# Substitutions in a minibinder against a Rhodocyclales hemerythrin family protein

The starting design was an 81-residue helical minibinder directed at a hemerythrin family protein from Rhodocyclales.

Target: MPENFKPLQWTDELATGVDVIDKQHKMLINILNDANRCFRDRGDRELQKKVIDDLLSYTVYHFDTEEELMETSGLGDISPDDELKHIHEHRAFTGKAREYQSAVHDGNSIDYESVFSFLNGWLVNHVMGTDKKLGAFLNSK

Starting design: NPMTREEILREIRYYLSELLYVASELAEVDPSWLRTARRLRGAVNAIDESTSNEERAKLLNRIILYFIYYEEQLAEYLARQ

Folding the sequences together gives this model.
Amino acid sequence: MPENFKPLQWTDELATGVDVIDKQHKMLINILNDANRCFRDRGDRELQKKVIDDLLSYTVYHFDTEEELMETSGLGDISPDDELKHIHEHRAFTGKAREYQSAVHDGNSIDYESVFSFLNGWLVNHVMGTDKKLGAFLNSK
Amino acid sequence: NPMTREEILREIRYYLSELLYVASELAEVDPSWLRTARRLRGAVNAIDESTSNEERAKLLNRIILYFIYYEEQLAEYLARQ
Repeated sequence: MPENFKPLQWTDELATGVDVIDKQHKMLINILNDANRCFRDRGDRELQKKVIDDLLSYTVYHFDTEEELMETSGLGDISPDDELKHIHEHRAFTGKAREYQSAVHDGNSIDYESVFSFLNGWLVNHVMGTDKKLGAFLNSK
Repeated sequence: NPMTREEILREIRYYLSELLYVASELAEVDPSWLRTARRLRGAVNAIDESTSNEERAKLLNRIILYFIYYEEQLAEYLARQ
């Protein structure tokens, strides 16, 4: 089985074709990889708090960008189910990420392989599926 | 019989108010819930005399879908408490 918990690498397969989204995805991967290495290497508690906080903060910022694009493009008028599915994926991820953030702030250790298998796998699946669909819609306008 | 303009607007106002209330509860967990609901309020505020009843009805249906989804998410959150 491939080891999905190791740091991700950007490939052009991930491109949605929307410049702002692709730029933010590259940054998100970098921030996720910084957090990955910190927890892999058992960084001190203050560094662990910083990297998980930075990851969640950038994730929320990025999701807000996509949701604003969905609103201004009119996706919700054409396919409200697609819009809600995309929002649901965002809320499910941030909900889980906040659980990890709280555990770190409370002094609880996290299971490095389990956490980063989830975060990496979710990101790739979301980008390759739902974000590419949004990119195709935006580029068809 | 299709809904009149005033019936649609009354339903829009009702469901938007309900959505914003549920969104404010969910915002204690994640502020993004309220930001998203406020975008729908913005779309309602953009309604004017040039907006067709078809467009109003589409917006109403969208608001109802969000309200149902938000209520489900709030119920799930409360069940875990």

All structures and binding outcomes described here were computed, not measured.

The binder rested its second and third helices on a helical, largely acidic face of the target. From helix 2, R35 and R39 formed salt bridges with target D64 and E67, while S32, W33 and T36 gathered around target R91. D30, in the preceding loop, engaged target T94 and R98. From helix 3, R62 paired with target E71, D77 and E83, and L65, Y66 and Y69 covered target P80, L84, I87 and H88.

Each design was made from, and compared with, the best so far, called the working design. Substitutions always refer to the binder.

## 1. W33Y/A43R

W33Y/A43R was predicted to stabilize the complex and became the working design. In helix 2, Y33 lay against target R91 as the tryptophan had, and binder S32 now rested there too. A43 had only grazed target E71, whereas arginine formed salt bridges with E71 and D77. These new charge pairs were the likelier cause, although neither substitution was tested alone.

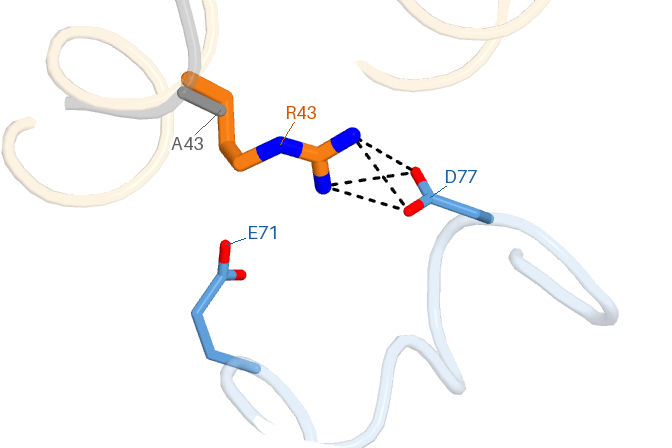
A43R beside target E71 and D77, with the old side chain in gray, the new one in orange and target residues in blue. In every panel, a dashed line is a polar contact in that particular model; the text follows the consensus of the predictions, so the two can differ.

## 2. L65K/Y66I

L65K/Y66I destabilized the modelled complex and was discarded. In helix 3, K65 preserved leucine's contact with target P80 and added a salt bridge to D81. Y66 had hydrogen-bonded to target E83 and covered L84 and I87, but isoleucine merely brushed E83. Losing the ring's contact with this nonpolar patch may have outweighed the new charge pair.

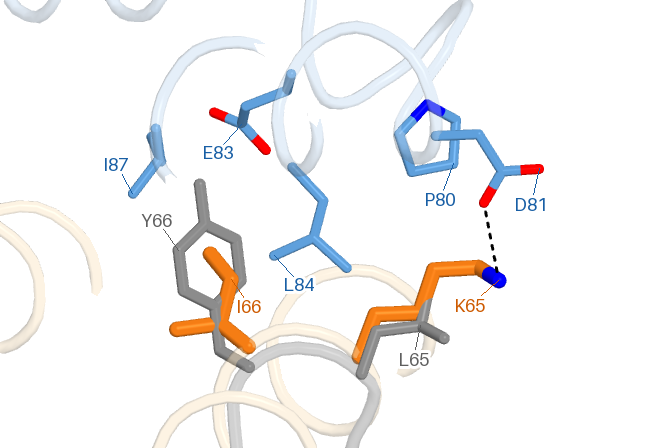
L65K/Y66I with target P80, D81, E83, L84 and I87.

## 3. R62M/Y66Q

With R62M/Y66Q, the prediction was a strongly destabilized complex, and the pair was dropped. The variant could not be placed reliably on the target. Methionine lacked the charge that had tied R62 to target E71, D77 and E83, and glutamine lacked the ring that had covered L84 and I87. Either loss could have contributed.

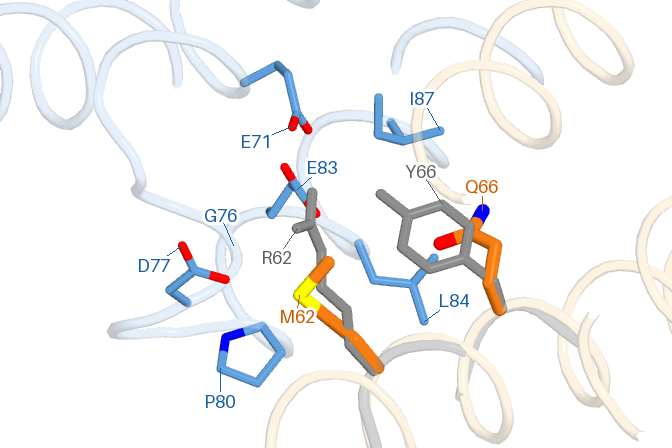
R62M/Y66Q laid onto the earlier design's pose, near target E71, D77, E83, L84 and I87.

## 4. D30E/T36V

D30E/T36V was also predicted to destabilize the complex greatly and was not kept. E30 maintained the loop's bonds to target T94 and R98. V36 gave up threonine's hydrogen bond to target R91 and only skimmed E67 and R91. Binder S32 also lost hold of R91, and R39 of target D64. A nonpolar valine may have suited these charged surroundings poorly, but its effect was not isolated.

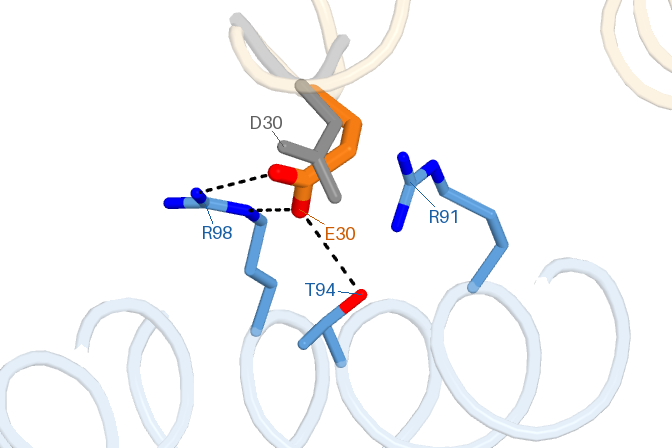
D30E with target R91, T94 and R98.

## 5. R62H

R62H alone caused a large predicted destabilization and was rejected. Histidine stayed against target G76 and hydrogen-bonded to E83, but the salt bridges to E71, D77 and E83 disappeared. Shorter and mostly neutral, it apparently could not replace arginine among these carboxylates.

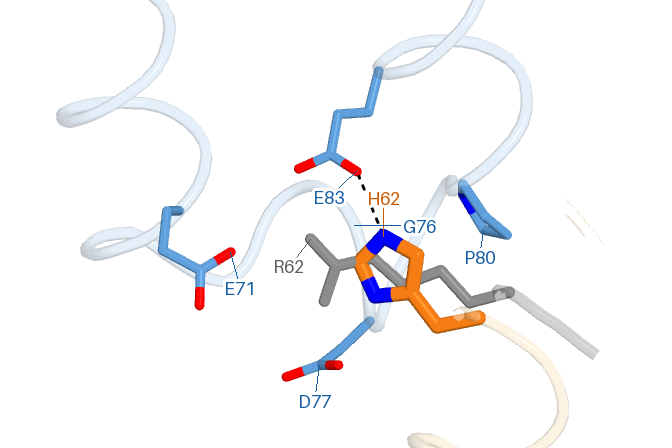
R62H with target E71, G76, D77, P80 and E83.

## 6. T36Q

T36Q was predicted to stabilize the complex and was carried forward. Glutamine exchanged threonine's hydrogen bond to target R91 for light contacts with E67, E71, E83, I87 and R91, and binder R39 settled against E67. A longer polar side chain may have filled this space better, although such faint contacts did not clearly explain the gain.

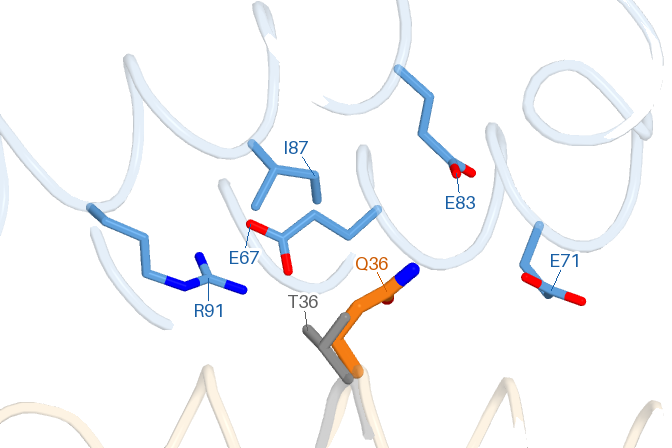
T36Q among target E67, E71, E83, I87 and R91.

## 7. R39Q

R39Q sharply destabilized the computed complex and was set aside. From helix 2, R39 had formed salt bridges with target D64, E67 and E68, while glutamine retained only the contact with E71. Binder R35 and Q36 picked up bonds to E67, but S32 lost target R91. This acidic cluster appeared to need a positive charge at position 39.

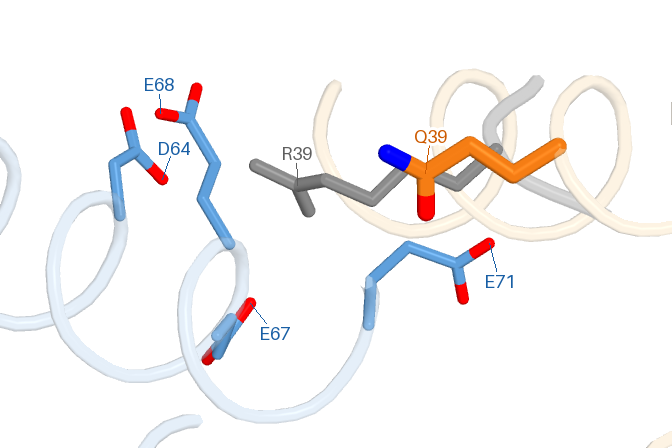
R39Q with target D64, E67, E68 and E71.

## 8. D30E/P31W

Destabilization was predicted for D30E/P31W, leaving the working design unchanged. E30 kept the salt bridge to target R98. P31 had grazed R98, but tryptophan found no lasting partner, and close contacts from binder S32 to target R91 and from R39 to E67 faded. Proline may have helped shape the start of helix 2, though a cost from D30E could not be excluded.

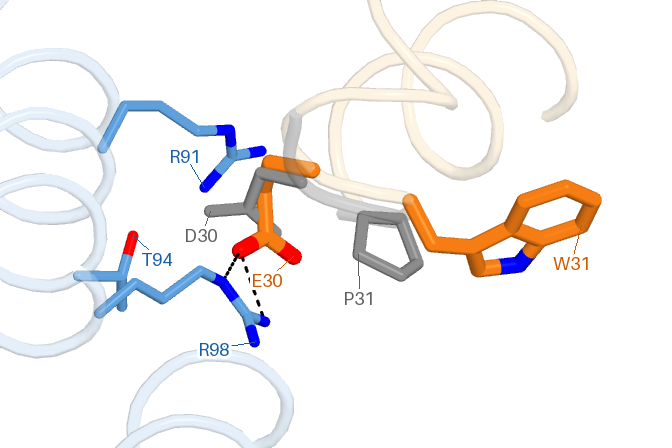
D30E/P31W near target R91, T94 and R98.

## 9. R35K/R62H/L65Y/Y66Q

R35K/R62H/L65Y/Y66Q was predicted to destabilize the complex severely and was abandoned. The binder adopted a different pose, in which K35 only brushed target E71, replacing arginine's salt bridge to D64. Positions 62, 65 and 66 in helix 3 lost all consistent contact with the target. R62H had been costly alone, so the part played by the others remained unclear.

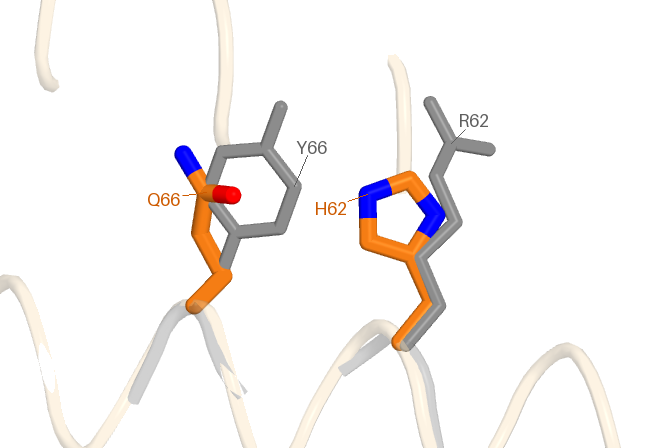
R62H/Y66Q with the old binder laid onto the new pose, where no target residue was close enough to be drawn.

## 10. Y66H

Y66H stabilized the predicted complex and entered the working design. Histidine remained against target L84 but gave up tyrosine's hydrogen bond and close contact with E83, so that bond was evidently dispensable. A smaller ring may have fitted better, but no new contact accounted for the improvement.

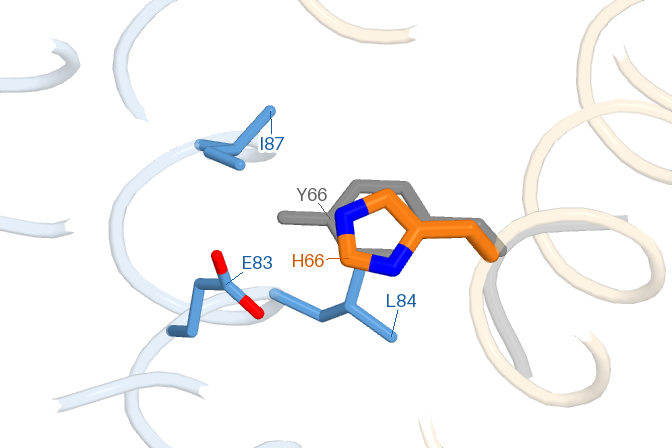
Y66H with target E83, L84 and I87.

## 11. S32N

S32N left predicted stability essentially unchanged, and serine was retained. Asparagine kept the backbone hydrogen bond to target R91, bonded to the backbone of V60 and leaned on D64. Binder V29 gained a backbone bond to target R98, and D30 drew closer to R91 and T94. However, the salt bridges from D30 to R98 and from R35 to D64 were lost, so gains and losses seemed to cancel.

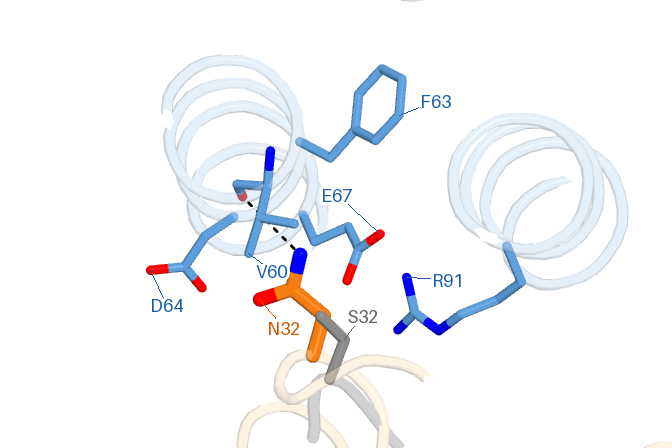
S32N with target V60, F63, D64, E67 and R91.

## 12. P31Y/Y33N/R35K/Q73L

The complex was predicted to be greatly destabilized by P31Y/Y33N/R35K/Q73L, and none of these was adopted. N33 stayed against target R91 and added a hydrogen bond, K35 preserved the salt bridge to D64, and L73 in helix 3 met R91 instead of grazing H88. Y31 lost proline's slight contact with R98, and binder S32 loosened against R91. These contacts did not explain so large a decline, though removing P31 or the ring at 33 may have mattered.

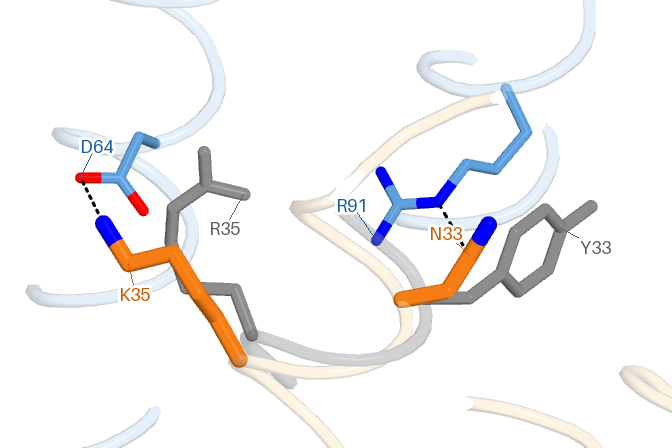
Y33N/R35K with target D64 and R91.

## 13. R38Q/E55Q/K58I/L65K

R38Q/E55Q/K58I/L65K was predicted to stabilize the complex, and the whole set was carried forward. Positions 38 and 55 made no persistent target contact before or after. In helix 3, I58 nestled against target D77, which lysine had only skimmed. K65 kept the P80 contact and added a salt bridge to D81, and binder R62 now reached P80 as well.

No single substitution could be credited. Still, the presence of L65K here suggested that Y66I had been the liability in design 2.

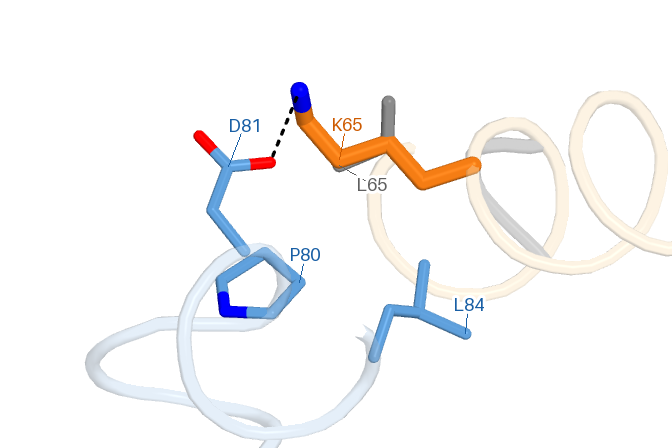
L65K with target P80, D81 and L84.

## 14. Q36P/R39F/R43E/Y69D

Q36P/R39F/R43E/Y69D brought severe predicted destabilization and was discarded. No dependable binding arrangement emerged. In the working design, Q36 had hydrogen-bonded to target E83 and touched I87, R39 and R43 had paired with the acidic residues, and Y69 had covered L84 and H88. The variant removed both arginines, added negative charge facing an acidic surface and put proline inside helix 2, all plausible causes.

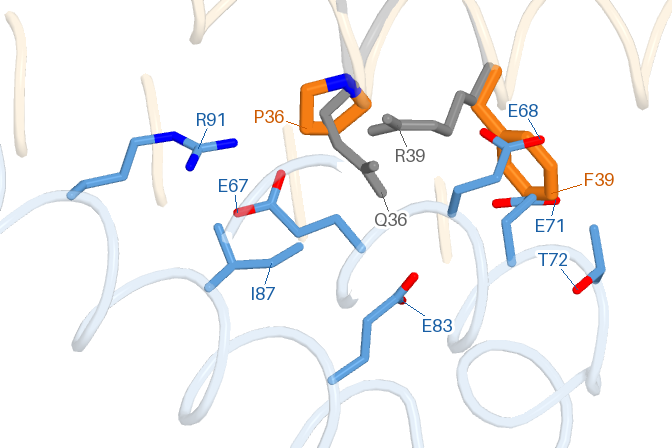
R39F/Q36P laid onto the earlier design's pose, near target E67, E68, E71, E83, I87 and R91.

## 15. D30V/R62Y

For D30V/R62Y, the model indicated strong destabilization, and the working design stood. The pose changed, leaving V30 faintly touching target E68, whereas aspartate had bonded to T94 and R98. Y62 lay against L84 and H88 instead of bridging E71, D77 and E83. Losing charge pairs at both ends of the interface probably let the binder shift.

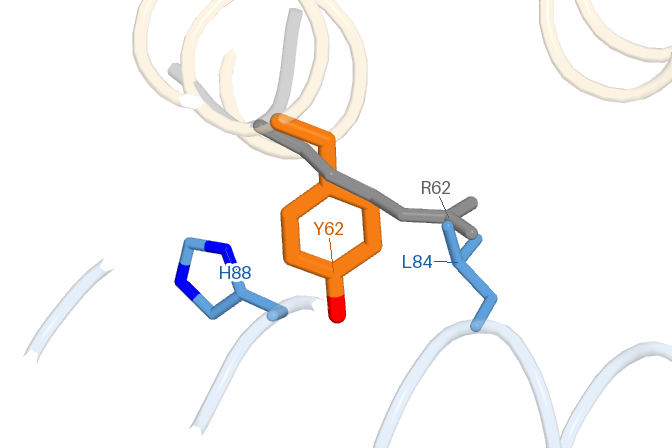
R62Y near target L84 and H88, with the old binder laid onto the new pose.

## 16. R43E

R43E by itself was predicted to destabilize the complex greatly and was rejected. The binder no longer had a well-defined placement. Glutamate put a negative charge where arginine had paired with target E71 and D77. Because the starting design had docked with alanine here, repulsion probably added to the loss of those salt bridges.

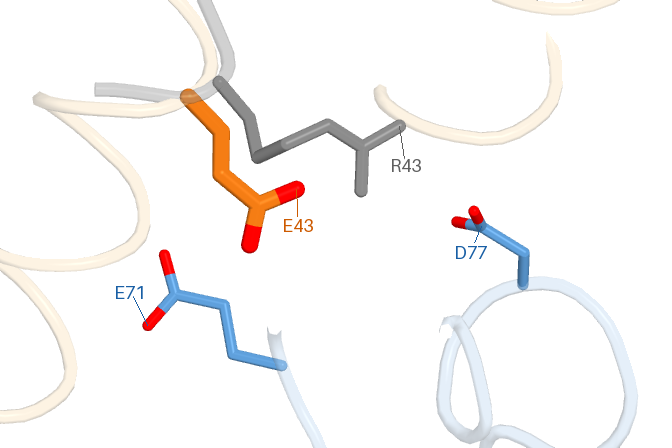
R43E with target E71 and D77.

## 17. R62Q

A large destabilization was computed for R62Q, which was not retained. Glutamine kept only the contact with target P80, losing G76 and the salt bridges to E71, D77 and E83. Binder R43 traded target D77 for E83, while Q36 lost its bond to E83 and I58 its contact with D77. R62 thus appeared to help position its neighbors as well as supply charge.

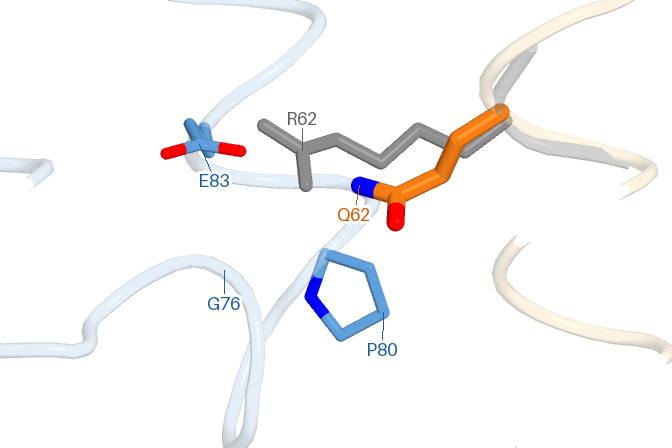
R62Q near target G76, P80 and E83, with the old binder laid onto the new pose.

## What the predictions favored

Design 13 was the best overall, combining W33Y, T36Q, R38Q, A43R, E55Q, K58I, L65K and Y66H. It was predicted to form a far more stable complex than the starting design, with a confidently modelled interface.

Final design: NPMTREEILREIRYYLSELLYVASELAEVDPSYLRQAQRLRGRVNAIDESTSNEQRAILLNRIIKHFIYYEEQLAEYLARQ

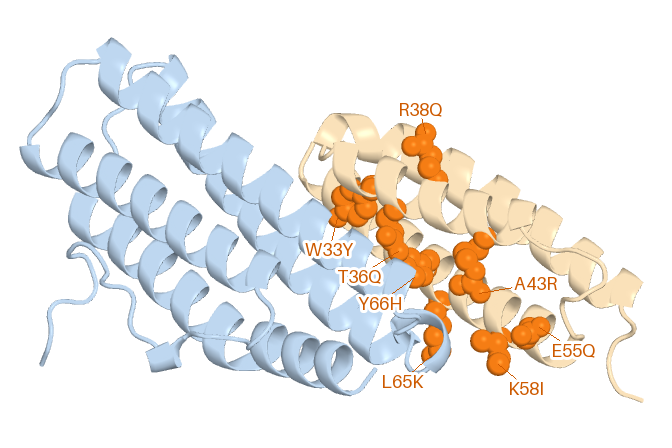
The whole final complex, with the target in pale blue, the binder in pale orange and side chains that differ from the start as orange spheres.

Above all, the predictions favored long, positively charged side chains facing the target's acidic residues. Binder R39 served target D64, E67 and E68, R43 served E71 and D77, and R62 served E71, D77 and E83. Each arginine had direct support from single substitutions. Binder R35 and K65 extended the pattern to target D64 and D81, although their individual value was not established.

Around these charges, the models preferred glutamine at binder position 36, by target E83 and I87, and histidine at 66, against L84. They also retained Y69 on target L84 and H88, I58 on D77, an aromatic ring at 33 on R91, and D30 paired with T94 and R98. Position 32 accepted serine or asparagine.

The predictions argued most clearly against neutral replacements at 39 or 62 and an acidic residue at 43. On weaker evidence from combined substitutions, they also disfavored replacing D30, exchanging P31 for a bulky ring, placing valine or proline at 36, and removing the ring at 66.